The target was the HTH cro/C1-type domain-containing protein from Lactobacillales.

Target sequence: MSRIQECLIDYINNTDRTIHQISQESKINHSQLYRVASGERKNLGLQASFRLADALGVEINELREDEKDESRQ

Starting binder sequence: MLEELVREFARLVRELAARVEDPELARQLYELSEIVSEVYERGDARVLSRASEYRYSLLSKVSEQSKSPEVERLIYKIHKTADKIIIQLAQQ

Modelled complex:
């Protein structure tokens, strides 16, 4: 699973919150959030990523997918 | 587990449809319950996407027409159950 997908799923599983509520708080379209949760969408735009991190109560770095070529080597 | 979630979603949607006075909204809610059964049979991401848009539109209209705590509780449960279904499908 992508990091953004994992973070969203964990939040939903550990809270009483819904994607509907997250969409309202983050101002991210609900269809985009459903695609993140399903794995169809692996990234959001920069502004949307900040808004999602705020809504989930996590640091933006927790949504970062790849540490880069250097960390993998 | 997916089967149980799909049955619960359909049960909640039908319960809401029975409480809705607008016959067109009620008809659309029954249609929504059928779409979710299709998701279970196919596991198709596009069906999930269509269902989410129908669900949002319909439940927003229901919420606007009714301020009942019982209706709002059903709407919350429907959204939450749909979220669990999507997560279940993503983890298979």
């Amino acid at each position: 699973m992508s990091r953004i997908q994992e973070c969203l799923i964990d939040y939903i599983n550990n809270t009483d919150r819904t994607i509907h509520q997250i969409s309202q708080e983050s101002k991210i379209n609900h269809s985009q959030l459903y695609r993140v949760a399903s794995g169809e969408r692996k990234n959001l735009g920069l502004q949307a990523s900040f808004r999602l991190a705020d809504a989930l109560g996590v640091e933006i770095n927790e949504l970062r997918e790849d540490e880069k070529d250097e960390s993998r080597q | 587990m997916l089967e149980e979630l799909v049955r619960e979603f359909a049960r909640l949607v039908r319960e809401l449809a029975a409480r809705v006075e607008d016959p067109e909204l009620a008809r659309q809610l029954y249609e929504l319950s059928e779409i979710v059964s299709e998701v279970y049979e196919r596991g198709d991401a596009r069906v999930l996407s269509r269902a989410s848009e129908y669900r949002y539109s319909l439940l927003s209209k229901v919420s606007e027409q009714s301020k009942s705590p019982e209706v709002e509780r059903l709407i919350y449960k429907i959204h939450k159950t749909a979220d669990k279904i999507i997560i279940q499908l993503a983890q298979q």

All structures and outcomes here were computed, not measured: each change was judged by how favorably a structure prediction model rated the resulting interface.

## Step 1: A45F/K80M/I87S

The first step joined three replacements in the binder, A45F in helix 3 with K80M and I87S in helix 4, and the result was a large predicted loss. The starting design remained the running best. In that design, the binder's A45 packed against the target's E40, K80 hydrogen-bonded to the backbone of I12, T15 and R17 while packing on T18, and I87 lay against I9 and I12. After the change, F45 had no steady partner, M80 kept only packing, on D16 and T18, and S87 exchanged its two isoleucine neighbors for a hydrogen bond to N13. A likely reason is that methionine cannot replace lysine's hydrogen bonds, while serine is too small and polar to fill isoleucine's place. The three effects could not be separated.

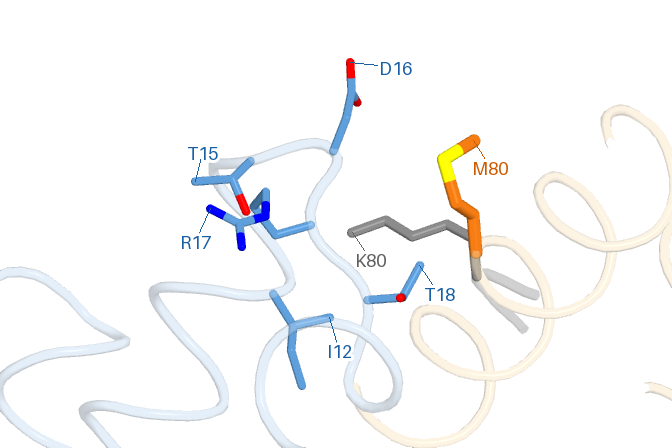
Close-up of K80M, with the old side chain in gray, the new one in orange and the target's I12, T15, D16, R17 and T18 in blue. These views use one predicted model apiece and draw its polar contacts as dashes; the description keeps to bonds found in a majority of the models.

## Step 2: H79F

A single replacement in helix 4 of the binder, H79F, brought a predicted gain and was carried forward into the running best. Both side chains packed on the same two target residues, T18 in a loop and H20 in a helix, so the list of partners at this position did not change. Phenylalanine is more hydrophobic than histidine, which may have made that packing more favorable. Elsewhere the picture was mixed. The binder's E53 shifted its hydrogen bond from S31 to H30, R55 lost one to Y34, and Y56 lost one to the backbone of H20.

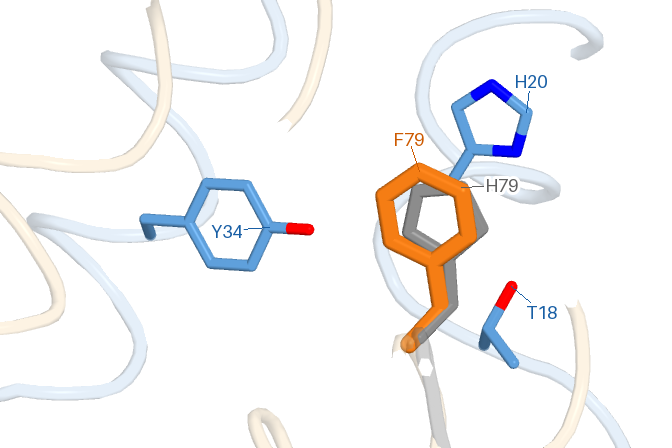
Close-up of H79F, with the target's T18, H20 and Y34.

## Step 3: A45R/S60V/Q88A

Three replacements were made together, A45R and S60V in helix 3 and Q88A in helix 4. They gave a predicted gain, and all three joined H79F in the running best. None of them acquired a firm partner: A45 had only grazed the target's S38 and R45 held nothing steadily, V60 came just within reach of H20, and position 88 was free of the target before and after. The clearer differences lay at unchanged residues. R55 again hydrogen-bonded to Y34, and Y56 gained a hydrogen bond to H20 and packing on Y34, while R46 and S49 lost contacts with E40 and S49 also left Y34. The contacts do not show which replacement mattered.

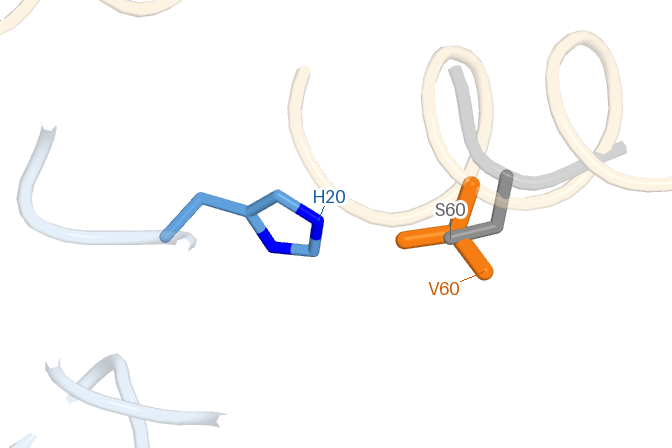
Close-up of S60V, with the target's H20.

## Step 4: E21K

The replacement E21K, in a loop of the binder, made no appreciable predicted difference, and the running best was kept. Neither glutamate nor lysine had a steady contact with the target here. Reversing the charge so far from the interface probably had little to act on.

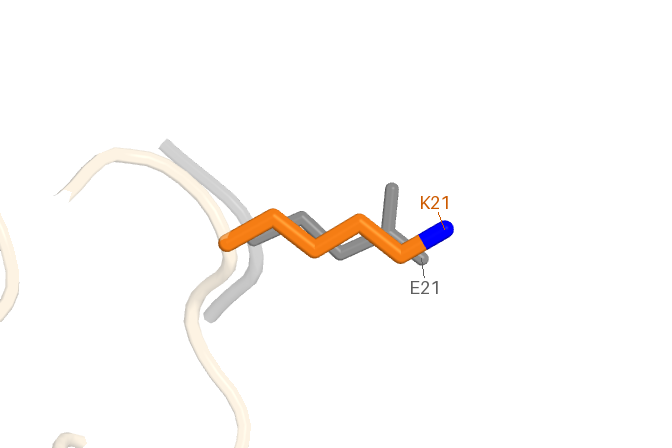
Close-up of E21K, where no target residue is near enough to be drawn.

## Step 5: S52T/Y56H/I86V

This step combined S52T and Y56H in helix 3 with I86V in helix 4, and it ended in a predicted loss, so none of the three was carried forward. All three positions had faced the target's Y34, and all three lost it. S52 had only grazed that tyrosine. Y56 had packed on H20, H30 and Y34 with a hydrogen bond to H20; H56 kept the two histidines, hydrogen-bonding to both. V86 still packed on A37 and S38. E53 also lost its hydrogen bond to H30. The smaller side chains at 56 and 86 may have left Y34 less well covered, but the step does not divide the loss among the replacements.

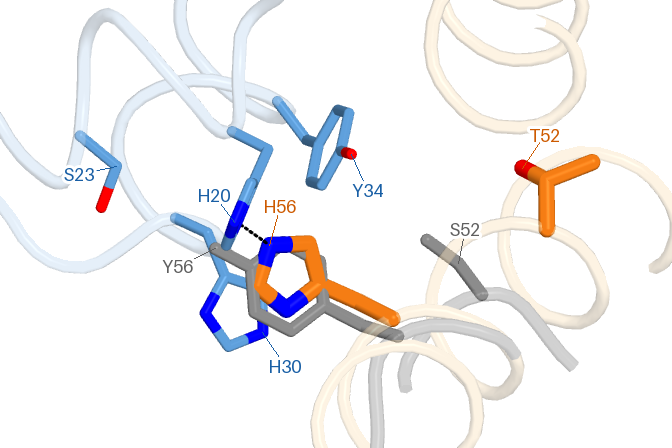
Close-up of Y56H and S52T, with the target's H20, S23, H30 and Y34.

## Step 6: Y76H

At the start of the interface stretch of helix 4, the replacement Y76H left the prediction essentially level, and the running best stayed in place. Y76 had hydrogen-bonded to the backbone of the target's D16 and packed on D16 and T18. H76 kept the backbone bond and the packing on D16, added a hydrogen bond to the D16 side chain, and gave up T18. K80 now packed on D16 too. The polar contact with D16 may have offset the lost packing.

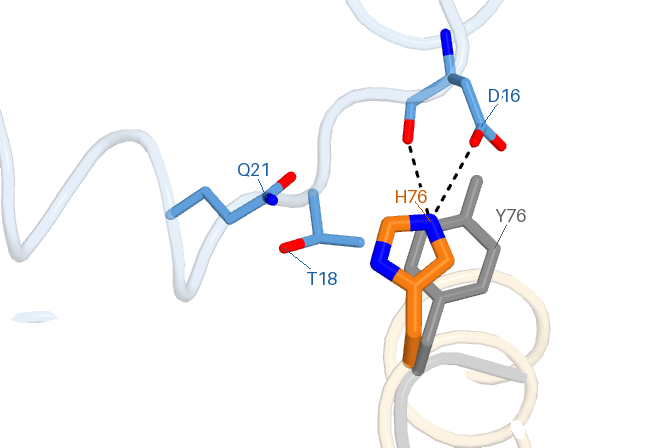
Close-up of Y76H, with the target's D16, T18 and Q21.

## Step 7: K84F

The replacement K84F, also in helix 4, was predicted to be neutral, and the running best did not change. K84 had no steady contact, and F84 came only to the edge of the target's I12 and N13. Such slight contact probably offered little to gain. R55 lost its hydrogen bond to Y34 in the same model, without a visible cost.

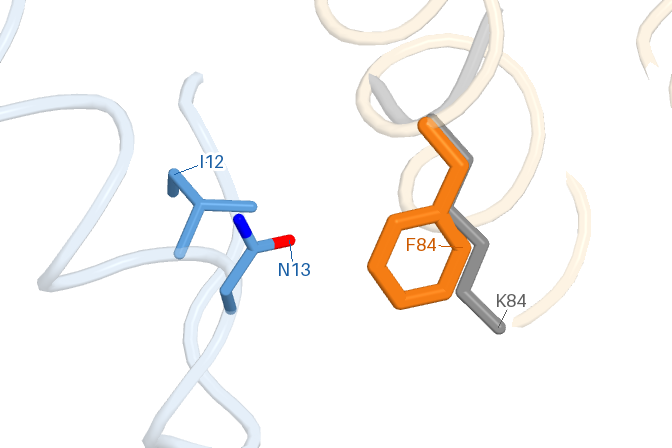
Close-up of K84F, with the target's I12 and N13.

## Step 8: F79R

The replacement F79R returned to a position already changed in the running best, and the prediction barely moved; F79 was retained. Arginine packed on T18 and H20 as phenylalanine had, and added a hydrogen bond to H20. Its long side chain probably allowed it to keep the packing while supplying a polar contact, so an aromatic ring was not the only workable choice here.

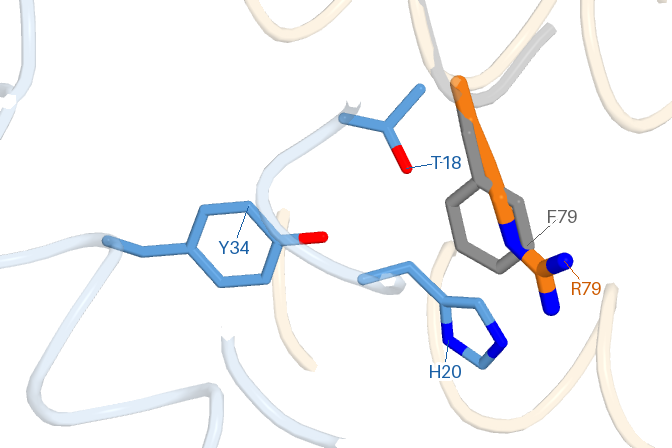
Close-up of F79R, with the target's T18, H20 and Y34.

## Step 9: E53K/I87R/A90L

Here E53K in helix 3 was combined with I87R and A90L in helix 4, and the outcome was a large predicted loss. The running best was unchanged. In it, E53 hydrogen-bonded to the target's H30 and S31, I87 packed on I9 and I12, and A90 packed on S38. The model found no reliable placement for the variant, so its new contacts cannot be read. A charged arginine is a poor substitute for isoleucine beside two target isoleucines, which may have contributed, although the other two replacements could have done so as well.

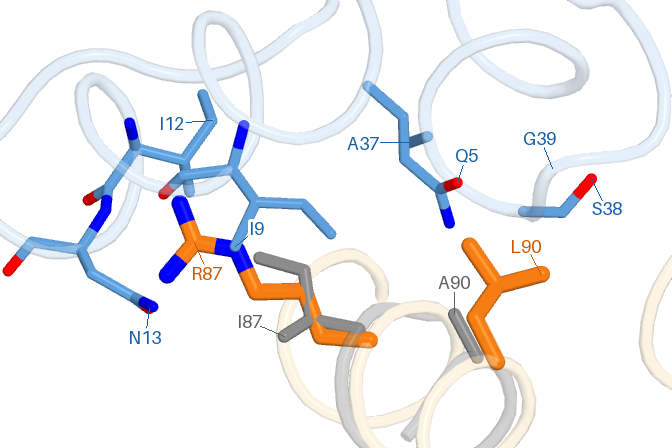
Close-up of I87R and A90L, with the variant laid onto the earlier design's pose and the target's Q5, I9, I12, N13, A37, S38 and G39.

## Step 10: Y76K

Tyrosine 76 was exchanged for lysine, Y76K, with no meaningful predicted change, and the running best kept its tyrosine. Lysine gave up the hydrogen bond to the backbone of D16 and the packing on T18, but it still packed on D16 and formed a salt bridge with it. The attraction between opposite charges probably compensated for what the tyrosine had supplied.

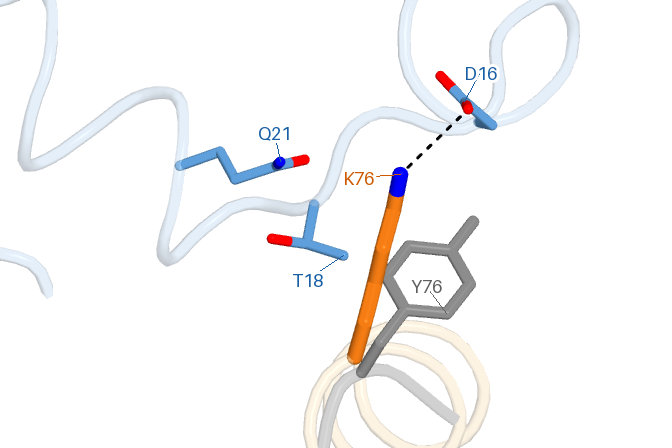
Close-up of Y76K, with the target's D16, T18 and Q21.

## Step 11: E53N/R55M/F79H

Two helix 3 replacements, E53N and R55M, were joined to F79H in helix 4, and together they produced a predicted loss. The running best stood. N53 kept the hydrogen bonds to the target's H30 and S31, and H79 kept its packing on T18 and H20. M55, which cannot hydrogen-bond as arginine does, merely grazed Y34. Y56 also lost its hydrogen bond to H20, while S52 gained packing on Y34. F79H undid the replacement that had helped alone in step 2, so it may account for part of the loss, but this step does not isolate it.

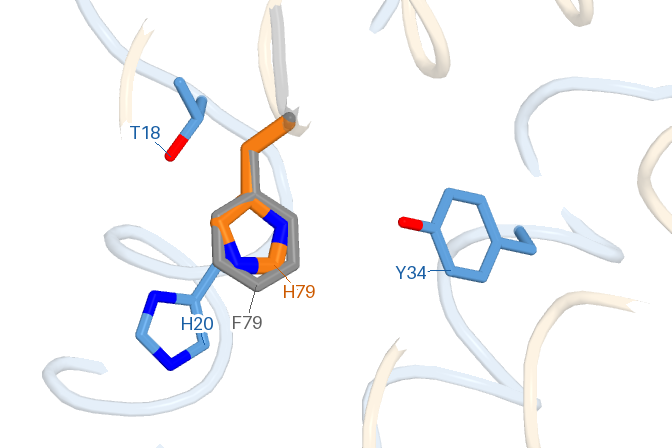
Close-up of F79H, with the target's T18, H20 and Y34.

## Step 12: K80R

The replacement K80R in helix 4 was predicted to perform on a par with the running best, which kept its lysine. Arginine reproduced all three hydrogen bonds to the backbone of I12, T15 and R17, and its packing extended from T18 to I12 and D16. Both side chains are long and positively charged, which probably explains why they were interchangeable.

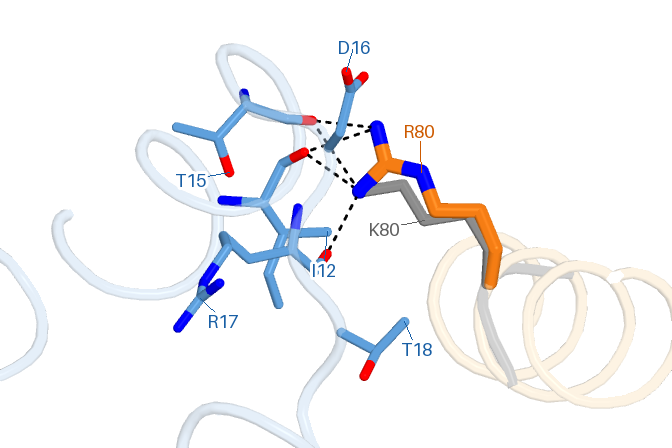
Close-up of K80R, with the target's I12, T15, D16, R17 and T18.

## Step 13: K80Y/D83T/A90V

Three helix 4 replacements, K80Y, D83T and A90V, were made at once and led to a large predicted loss, leaving the running best as it was. K80 had held the backbone of I12, T15 and R17, D83 had hydrogen-bonded to the backbone of I19 and packed on it, and A90 had packed on S38. The variant had no trustworthy pose from which to read new contacts. Exchanging two charged side chains for neutral ones may have cost those backbone hydrogen bonds, but the shares of the three remain unknown.

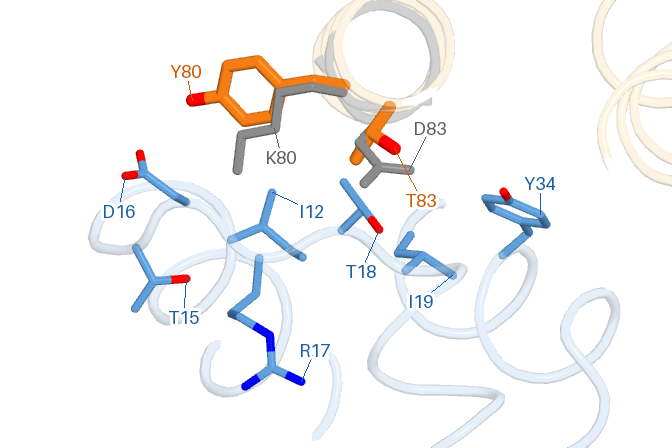
Close-up of K80Y and D83T, with the variant laid onto the earlier design's pose and the target's I12, T15, D16, R17, T18, I19 and Y34.

## Step 14: E53D/Y56H/F79R

E53D and Y56H in helix 3 were combined with F79R in helix 4, and the prediction came out about even, so nothing was carried forward. D53 kept a hydrogen bond to the target's S31, lost the one to H30, and formed a salt bridge with R35. H56 retained only H30, by packing and a hydrogen bond, and R79 still packed on T18 and H20. I86 left Y34, whereas S52 packed on it and S49 gained contacts with R35 and E40. The new charge pairing at R35 may have balanced some of the lost contacts.

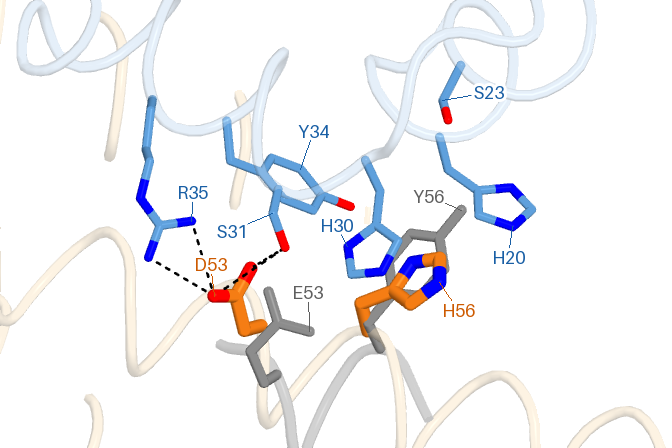
Close-up of Y56H and E53D, with the target's H20, S23, H30, S31, Y34 and R35.

## Step 15: F79K

The single replacement F79K gave a predicted loss, and the running best kept F79. Lysine still packed on T18 and H20 and even added a hydrogen bond to H20, much as arginine had in step 8. Elsewhere, E53 lost its hydrogen bond to H30, and Y56 lost both its hydrogen bond to H20 and its packing on Y34. Similar losses had accompanied a neutral result in step 14, so the contacts do not explain why lysine fared worse than arginine.

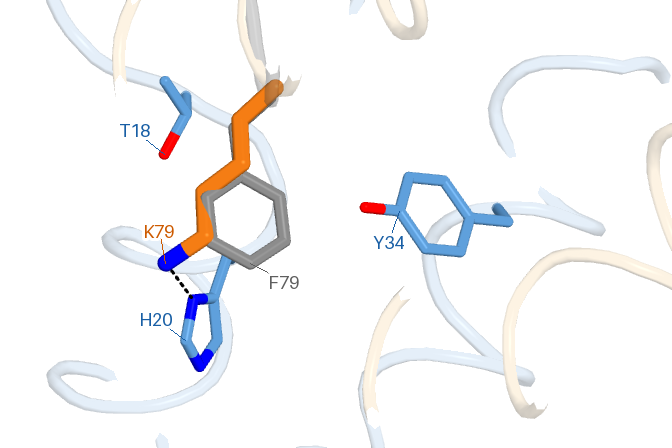
Close-up of F79K, with the target's T18, H20 and Y34.

## Step 16: R55S/K61R/Y76H

R55S and K61R in helix 3 were tested with Y76H in helix 4, and no clear predicted change followed; the running best was retained. S55 lost the hydrogen bond to Y34, position 61 had no steady contact in either form, and H76 kept its packing and backbone hydrogen bond at D16 but not T18. E53 lost H30, while S52 gained packing on Y34. R50 formed a salt bridge with E40, though it also sat near the like-charged R35. That salt bridge may have offset some of the losses.

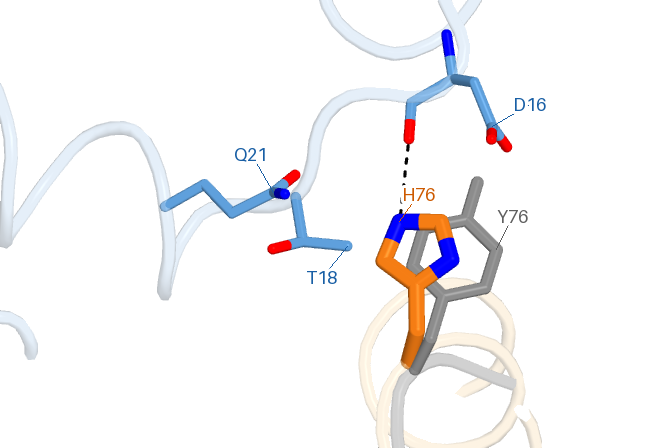
Close-up of Y76H, with the target's D16, T18 and Q21.

## The final design

The overall best was the design reached in step 3, which carried H79F/A45R/S60V/Q88A and showed a predicted gain over the start.

Final binder sequence: MLEELVREFARLVRELAARVEDPELARQLYELSEIVSEVYERGDRRVLSRASEYRYSLLVKVSEQSKSPEVERLIYKIFKTADKIIIALAQQ

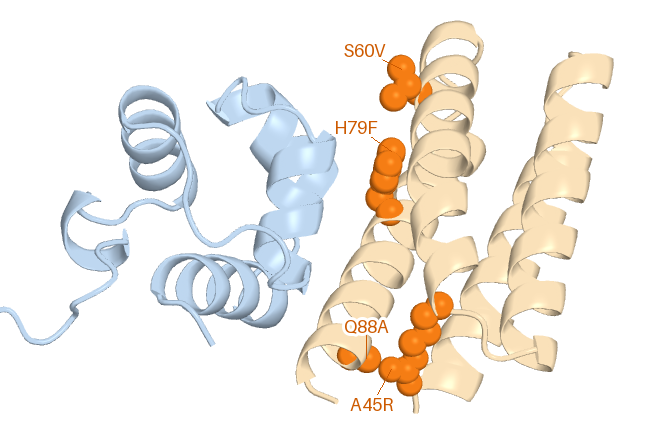
The whole final complex, with the target in pale blue, the binder in pale orange and the side chains that differ from the start as orange spheres.

## What this target wants from a binder

The predictions favor a binder that places two helices against the target, with helix 4 carrying much of the contact. At position 80 they favor a long, positively charged side chain that can reach the backbone of I12, T15 and R17: lysine and arginine were equivalent, while methionine and tyrosine appeared only in combinations that lost heavily. Position 87 seems to need a hydrophobic side chain against I9 and I12, since serine and arginine both occurred in large losses, though never alone. Keeping D83 at the backbone of I19 and the small A90 beside S38 is prudent, but neither was tested singly.

Position 79 should pack on T18 and H20. Phenylalanine was favored over histidine and lysine in single replacements, and arginine matched it. Position 76 is more forgiving: tyrosine, histidine and lysine all served, each keeping contact with D16.

In helix 3, Y56 and I86 cover Y34 and its surroundings and are reasonable to keep, although histidine at 56 was tolerated in one combination. E53 can hydrogen-bond to H30 and S31; aspartate was accepted in a combination, whereas lysine appeared in a large loss. The hydrogen bond from R55 to Y34 looks dispensable, since designs without it could hold level.

What to avoid, on this evidence, is placing polar or charged groups against I9 and I12, or giving up the positive charge at position 80. Changes away from the contact surface, such as E21K, are expected to matter little.